# Shaping a nanobody against a SnoaL-like protein

A phenylalanine on one of the target's helices is the landmark of this site, and the nanobody's CDR3 loop gathered around its ring in the starting model. The target was a SnoaL-like protein from Bacteroidota, possibly a single domain of it.

Target sequence: MSSVEKMIDQYILAWNQTGLESYSLEFEKCWGSNALYSDQYSEHTGVQGIADFADQSLKFAPDRKFSVLEIPECHHTYGRYAWKVETGGKTNVGYDYFEFNAEFKITKLISFFTLPDDYPIEKLG

Starting nanobody: QVQLVESGGGSVQAGGSLRLSCAASGRTSSLVVAAWFRQAPGKERENVAVIILGIGKAYYAESVKGRFTISRDNAKNTVYLQMNSLKPEDTAVYYCAAISVGFMGEIRKEHFDYWGQGTQVTVSS

Structure prediction before any mutation:
Amino acid sequence: MSSVEKMIDQYILAWNQTGLESYSLEFEKCWGSNALYSDQYSEHTGVQGIADFADQSLKFAPDRKFSVLEIPECHHTYGRYAWKVETGGKTNVGYDYFEFNAEFKITKLISFFTLPDDYPIEKLG
Amino acid sequence: QVQLVESGGGSVQAGGSLRLSCAASGRTSSLVVAAWFRQAPGKERENVAVIILGIGKAYYAESVKGRFTISRDNAKNTVYLQMNSLKPEDTAVYYCAAISVGFMGEIRKEHFDYWGQGTQVTVSS
């Protein structure tokens, strides 16, 4: 298993934690001190930023389980991979672009996942 | 801590238009999703429209599609609901609501952290 594969496995392991202390501990192993996380909703910086986001987002999907769908493809200090999340009996797929440093810490990760074209919002609560 | 204040409600004849505003104050940079809900007398509060603030993507209840438009002005920390072709059935108290963290999956009413006081809209025939 390459160092990039280990780094991404650690990142996914971190997302599968519960509780702010566990998020912080596991993200620190793979996340740079000033690293940027970005998705269609928001951006978060550093270990504290992504750990807080992971903790606060759990309420949307308390039974979520993330998995890597492919060996990361990388060249130089850039990479991409696909992942899935299982929650509430549904599966969603997403794709991450990432950058990393010589210590194999992520320095930037941009996540892409499908937003619905039409949301049946009358079913929201 | 965020405060939401609605304005722009009032009385209008069927076929008319109104524009509601929702001004946010406090830690507004933390807001990632805003929505309008409404509650008619004797009915449950229902979601009318949702907007993802960072990218401007909007979703609508079927009963208002093509008539209502949700929008935002991030510089003013304000969300709008333009209501056209109003019907007596649109009579309700309209509430602005917001979420400070976004995640993939369905957005439900219990996910909204902040709520305004509501503004009355009355549509007469």

All structures were computed and all binding outcomes predicted from them, with nothing measured. Numbering runs sequentially along each chain and follows no antibody scheme.

That ring was the target's Phe60. Beside it, the nanobody's Phe103 reached an aromatic pocket including target Trp15 and Phe66, while CDR2 met target Tyr41 and the loop from Leu115 to Ile121. Each step below mutated the current lead, initially the starting nanobody, and was compared with it.

## Step 1: Y59I/F103Y

In CDR2, Tyr59 hydrogen-bonded to the backbone of target Pro116 and lay along Asp118 and Tyr119. In CDR3, Phe103 touched target Trp15, Ser57, Phe60, Ala61, Arg64 and Phe66. The pair scored below the current lead and was dropped. Ile59 kept only target Tyr119, and Tyr103 only Phe60. Isoleucine lacks the hydrogen-bonding hydroxyl, and the largely nonpolar pocket may have resisted gaining one.

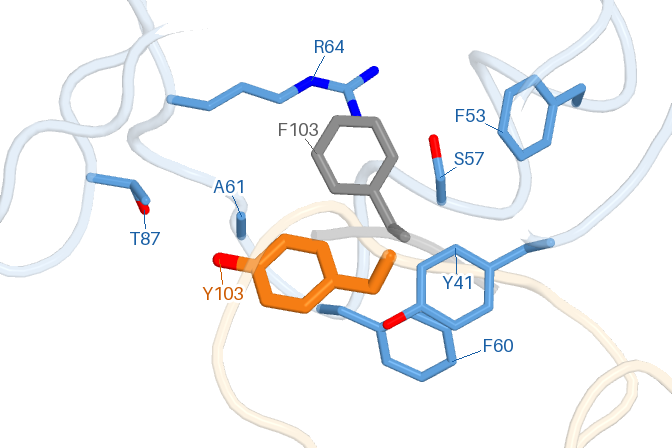
F103Y near target Phe53, Phe60 and Arg64, with the old side chain in gray, the new one in orange and target residues in blue. Only one of the repeated predictions is pictured each time, with dashes for its possible hydrogen bonds; the description keeps to bonds found in a majority of the models.

## Step 2: I52T/I99K

Ile52 in CDR2 rested against target Tyr41 and Leu115, and Ile99 in CDR3 against target Phe60. Predicted binding was much weaker, and the mutations were discarded. The complex could not be modelled reliably, so no new contacts could be read. Placing a polar group and a charge against hydrophobic surfaces was a plausible cause.

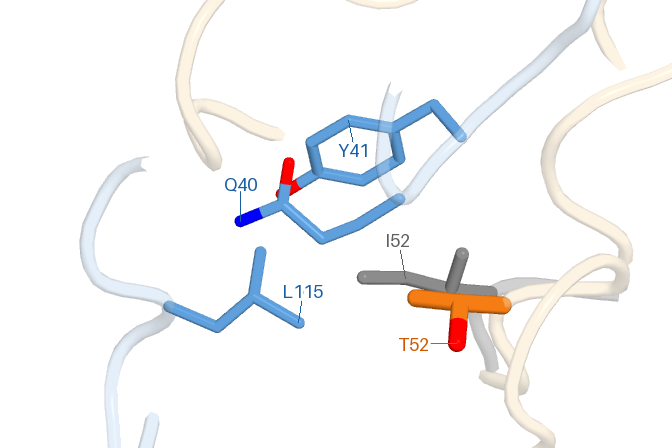
I52T with target Gln40, Tyr41 and Leu115.

## Step 3: V32M/Y59L

Val32 in CDR1 only grazed target Tyr41 and Ser42, while Tyr59 held the target's Pro116 backbone. The modelled interaction got weaker, so the lead stood. Met32 reached target Ser42, and Leu59 touched Pro116 and Asp117 without a hydrogen bond. Again, an aliphatic side chain seemed a poor substitute for tyrosine along this loop.

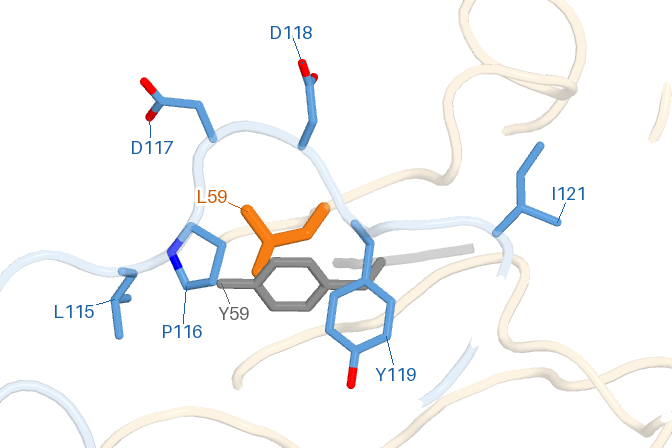
Y59L beside target Pro116, Asp117, Asp118 and Tyr119.

## Step 4: I99L/G102Y

Both positions lay in CDR3, where Ile99 touched target Phe60 and Gly102 made only glancing contact with target Tyr41, Phe53 and Phe60. The change was predicted to be beneficial and became the current lead. Leu99 retained Phe60, while Tyr102 met both Tyr41 and Phe60. The nanobody's Phe103 traded target Phe60 for Phe53 and Phe113. Fuller coverage of these aromatic surfaces probably helped, though neither mutation was tested alone.

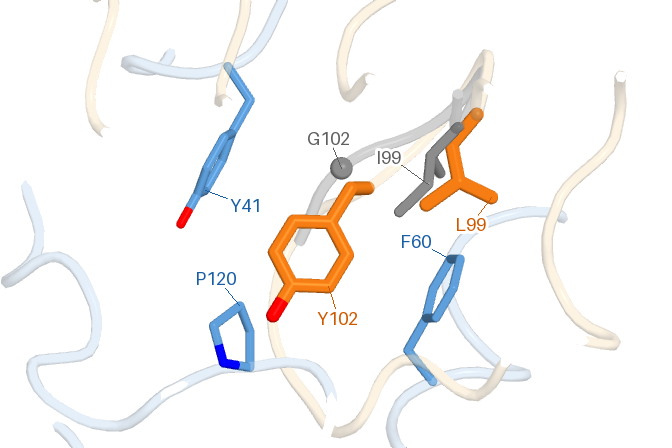
G102Y and I99L with target Tyr41, Phe60 and Pro120.

## Step 5: Y102A/K109H

Tyr102 spanned target Tyr41 and Phe60, and Lys109, further along CDR3, brushed target Leu124. Predicted affinity was essentially unchanged, and the lead was kept. Ala102 touched only Tyr41, but His109 settled against Leu124, and the nanobody's Val33 and Ile52 regained target Tyr41 and Leu115, respectively. Either these gains offset the lost ring, or the ring was not essential.

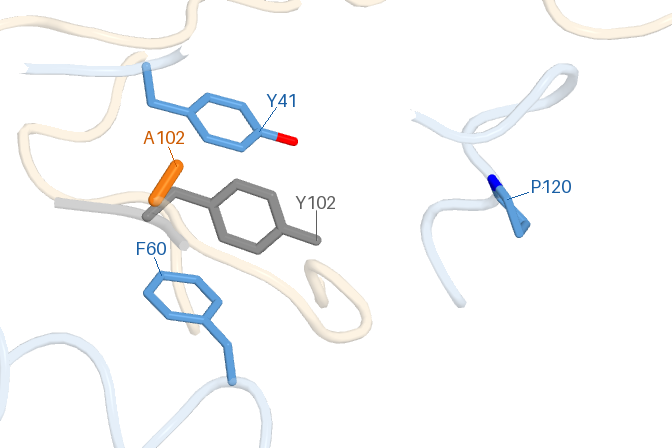
Y102A with target Tyr41, Phe60 and Pro120.

## Step 6: I55K/E106P

Ile55 in CDR2 lay against target Gln40 and Leu115. Glu106 in CDR3 shared a main-chain hydrogen bond with target Phe60. The pair was predicted to be neutral and was not adopted. Lys55 hydrogen-bonded to Gln40 but left Leu115. Pro106, which has no amide hydrogen, lost the Phe60 bond and touched target Glu122. Gains and losses apparently balanced.

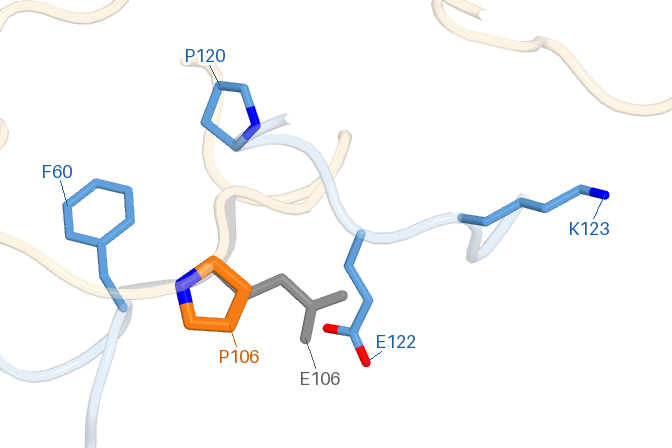
E106P near target Phe60, Pro120 and Glu122.

## Step 7: G105S/D113T

In CDR3, Gly105 skimmed target Phe60, Ala61 and Pro120, and Asp113 had marginal contact with target Lys59. This variant scored far below the lead and was set aside. Ser105 hydrogen-bonded to the Phe60 backbone and Thr113 stayed marginal, while the nanobody's Tyr59 lost its bond to target Pro116. These contacts hardly explained so large a drop. Glycine's flexibility, or the negative charge near the target's lysine, may have mattered.

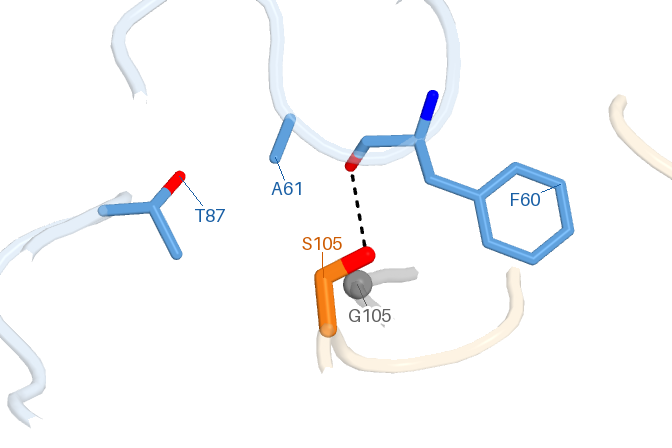
G105S with target Phe60, Ala61 and Thr87.

## Step 8: Y59D/G105Y

Tyr59 bonded to target Pro116 and extended along the loop to Pro120, while Gly105 sat lightly beside target Phe60 and Ala61. Predicted affinity was lower, leaving the lead in place. The pose shifted, with Tyr105 reaching target Val85, Thr87 and Lys90 and hydrogen-bonding to Asn92. Asp59 nearly lost contact, perhaps repelled by target Asp117 and Asp118. The new contacts at 105 evidently did not compensate.

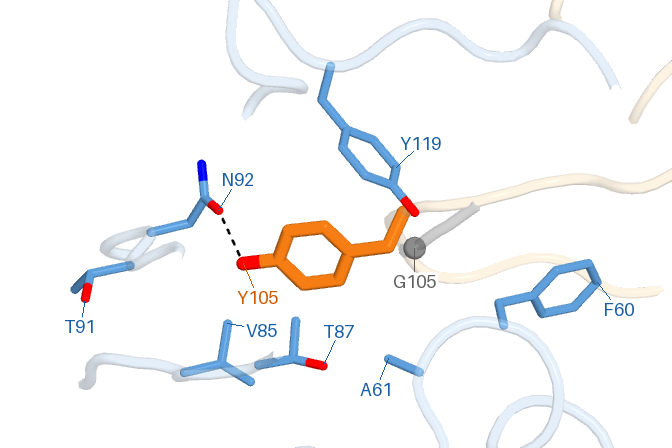
G105Y among target Ala61, Val85, Thr87 and Asn92.

## Step 9: G54S/E106V

Gly54 in CDR2 had no consistent partner, and Glu106 bonded through its backbone to target Phe60. The modelled interaction got stronger, and both mutations were carried forward. Ser54 hydrogen-bonded to the backbone of target Gln40 and Tyr41. Val106 kept the Phe60 bond and, along with the nanobody's Arg108, touched target Glu122. The added bonds may have helped, as may removing an acid near that glutamate while preserving the backbone bond that proline had lost.

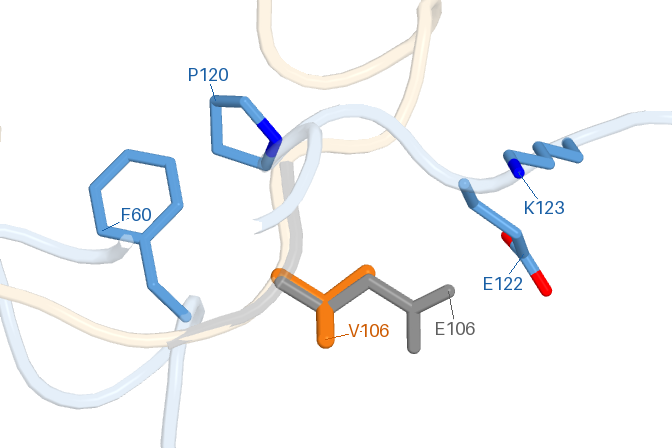
E106V near target Phe60, Pro120 and Glu122.

## Step 10: Y102L/F103W

Tyr102 touched target Tyr41 and Phe60, and Phe103 sat among target Phe53, Phe66 and Phe113. The mutations were predicted to be deleterious and were not kept. Leu102 preserved both partners. Trp103 spread to target Ser57, Ala61, Arg64 and Val85 but left Phe113, and CDR2 loosened against target Leu115 and Pro116. Since even alanine had been tolerated at 102, an oversized indole was the likelier cause.

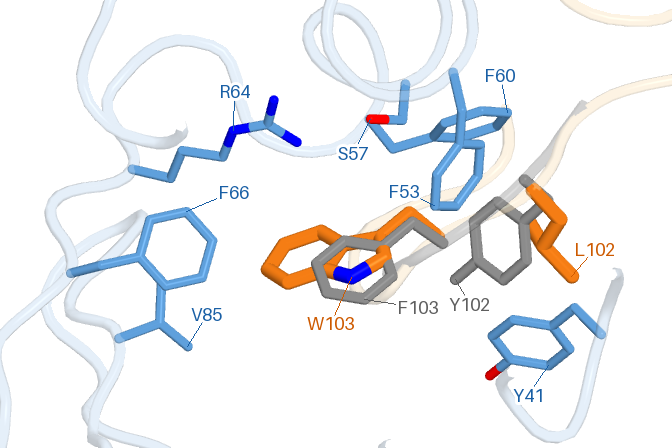
F103W and Y102L with target Tyr41, Phe53, Phe60, Phe66 and Val85.

## Step 11: Y59D/Y102D

Tyr59 lined the target's Pro116 to Pro120 loop, and Tyr102 bridged target Tyr41 and Phe60. Predicted binding was far weaker, and the lead did not change. No trustworthy pose emerged. One carboxylate would have faced an acidic loop and the other an aromatic patch, both probably poor matches.

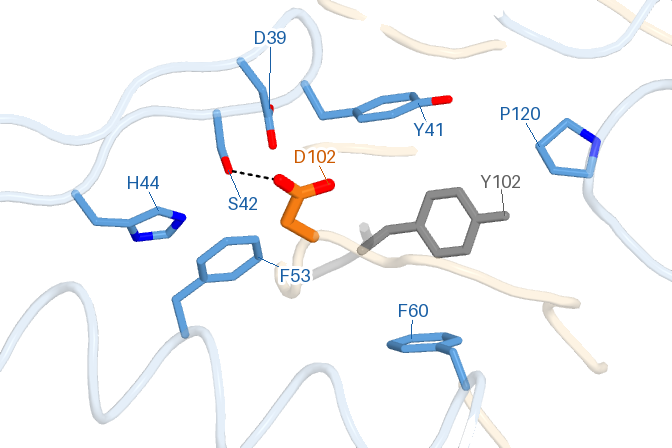
Y102D with target Asp39, Tyr41, Phe53 and Phe60.

## Step 12: V101I/F112T

In CDR3, Val101 nestled against Phe53, Gln56, Ser57 and Phe60 on the target's helix, and Phe112 touched target Ile121. The variant scored below the lead and went no further. Ile101 kept only Phe53 and Gln56, and Thr112 had no stable partner. Isoleucine may have been too long for the helix face, and threonine too short to reach Ile121.

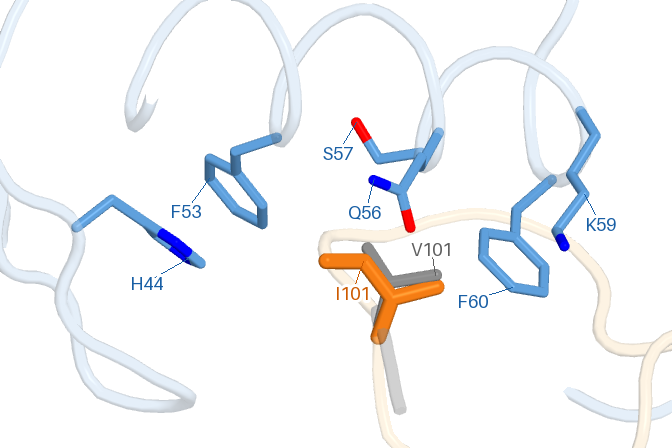
V101I against target Phe53, Gln56, Ser57 and Phe60.

## Step 13: M104L/R108K

In CDR3, Met104 contacted Val85 and Phe113 on the target's strands, and Arg108 lay against target Glu122. Predicted affinity was higher, making this the current lead. Leu104 touched target Asn92, Phe113 and Pro116, and Lys108 stayed with Glu122. The nanobody's Lys57 gained a salt bridge to target Asp117, although its Glu110 came close to the like-charged Glu122. A better fit by the branched leucine was one possible reason, but it was not isolated.

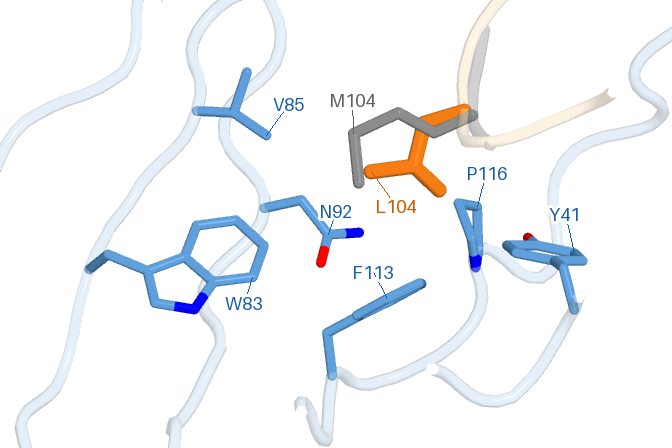
M104L with target Val85, Asn92, Phe113 and Pro116.

## Step 14: S54W/L104Y

Ser54 hydrogen-bonded to the backbone of target Gln40, and Leu104 sat against target Asn92, Phe113 and Pro116. The modelled interaction got weaker, and the pair was dropped. Trp54 touched Gln40 without the bond. Tyr104 left Phe113 and Pro116 for target Val85 and Thr87, keeping Asn92. Both rings may have been too bulky to reproduce the smaller residues' contacts.

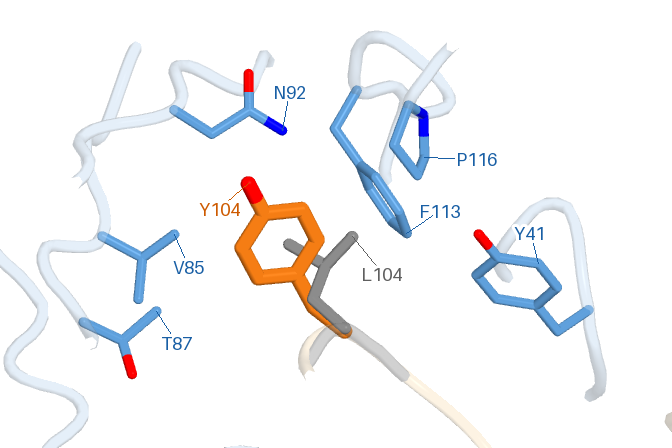
L104Y with target Val85, Thr87, Asn92 and Phe113.

## Step 15: Y102E/F103I

Tyr102 covered target Tyr41 and Phe60. Phe103 bonded through its backbone to Tyr41 and touched target Phe53, Phe66 and Phe113. The change was predicted to be strongly deleterious and was discarded. Glu102 kept both neighbors, presumably at the cost of burying a charge. Ile103 met target Trp15, Phe53 and Ser57 but lost Phe66, Phe113 and the backbone bond, suggesting a poorer fit. Framework Asn47 also lost its hydrogen bond to target Tyr119.

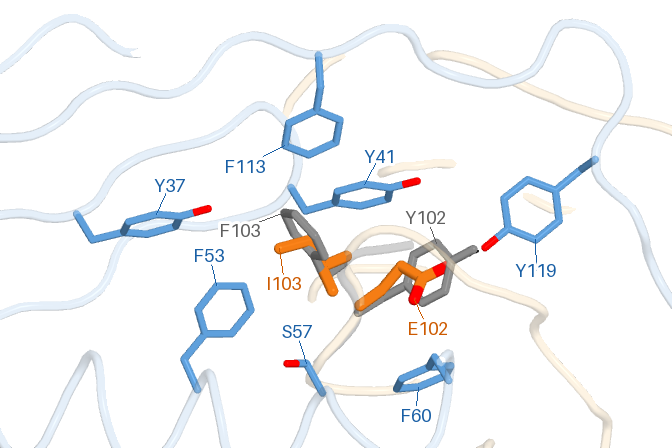
F103I and Y102E with target Tyr41, Phe53, Ser57, Phe60 and Phe113.

## Step 16: L104T/I107L

Leu104 touched target Asn92, Phe113 and Pro116. Ile107, also in CDR3, contacted target Phe60, Pro120 and Ile121 and paired its backbone with Pro120 and Glu122. Predicted affinity was much lower, so the lead stayed. Leu107 kept all those interactions, whereas Thr104 retained only Phe113. The nanobody's Lys57 lost its salt bridge to target Asp117, while Lys108 gained one to Glu122. A small polar residue underfilling the space at 104 seemed the likelier problem.

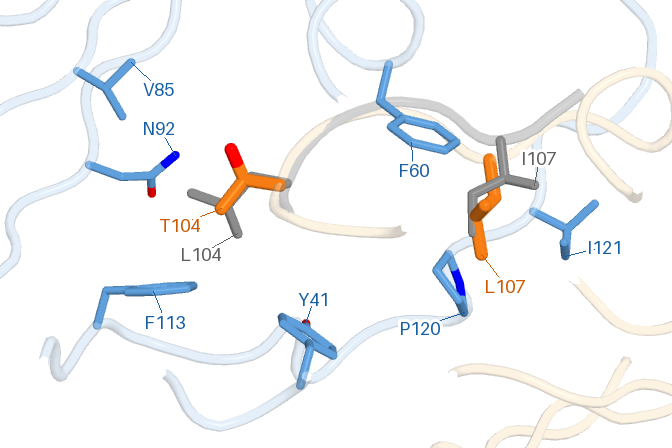
I107L and L104T with target Phe60, Asn92, Phe113, Pro120 and Ile121.

## Step 17: S54L/Y102F

Ser54 held the backbone of target Gln40, and Tyr102 lay against target Tyr41 and Phe60. Predicted binding was weaker, and neither mutation was retained. Leu54 touched Gln40 and Tyr41 without a hydrogen bond, while Phe102 kept the tyrosine's partners. The nanobody's Leu104 moved from target Asn92 and Pro116 toward Trp83 and Val85. As with tryptophan at 54, losing the serine's bond may have contributed.

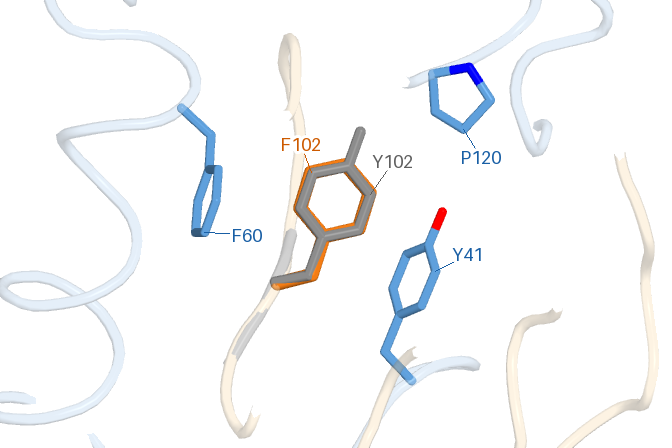
Y102F with target Tyr41, Phe60 and Pro120.

## The resulting nanobody

The best design came from step 13 and carried G54S/I99L/G102Y/M104L/E106V/R108K. It scored far above the starting nanobody, and its interface was modelled with confidence.

Final sequence: QVQLVESGGGSVQAGGSLRLSCAASGRTSSLVVAAWFRQAPGKERENVAVIILSIGKAYYAESVKGRFTISRDNAKNTVYLQMNSLKPEDTAVYYCAALSVYFLGVIKKEHFDYWGQGTQVTVSS

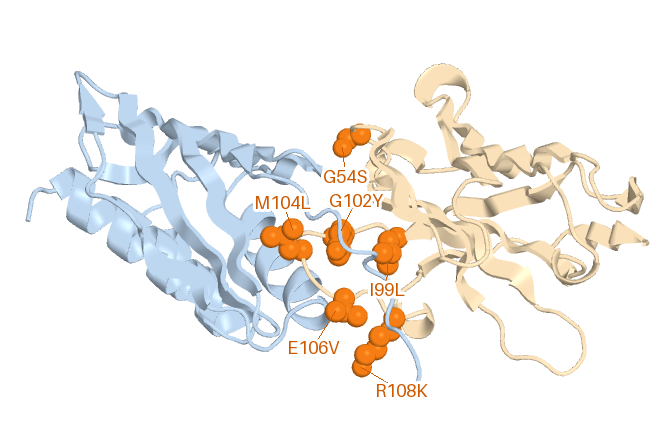
The whole final complex, with the target in pale blue, the nanobody in pale orange and side chains that differ from the start as orange spheres.

## What this target wants

The predictions favored a largely hydrophobic CDR3, although paired mutations left every single-position preference an inference. Around target Phe60 they favored Leu99, a compact Val101 and an uncharged residue at 102, where tyrosine also reached target Tyr41 and alanine was tolerated. The pocket formed by target Phe53, Phe66 and Phe113 suited phenylalanine at 103, with a medium-sized nonpolar residue such as leucine at 104. Glycine remained preferred at 105, and Val106 and Ile107 supplied backbone bonds to target Phe60, Pro120 and Glu122.

Elsewhere, the models favored a small hydrogen-bonding serine at 54 for target Gln40, and Tyr59 for the Pro116 backbone. Hydrophobic Ile52 and Phe112 covered target Tyr41 and Ile121, and lysines at 57 and 108 faced the acidic target residues Asp117 and Glu122.

The predictions argued against acids at 59 or 102, bulky residues at 54, and tyrosine or threonine at 104. The pairs I52T/I99K and G105S/D113T were also strongly disfavored, and every variant that replaced Tyr59 or Phe103 had weaker predicted binding, even when it made new contacts.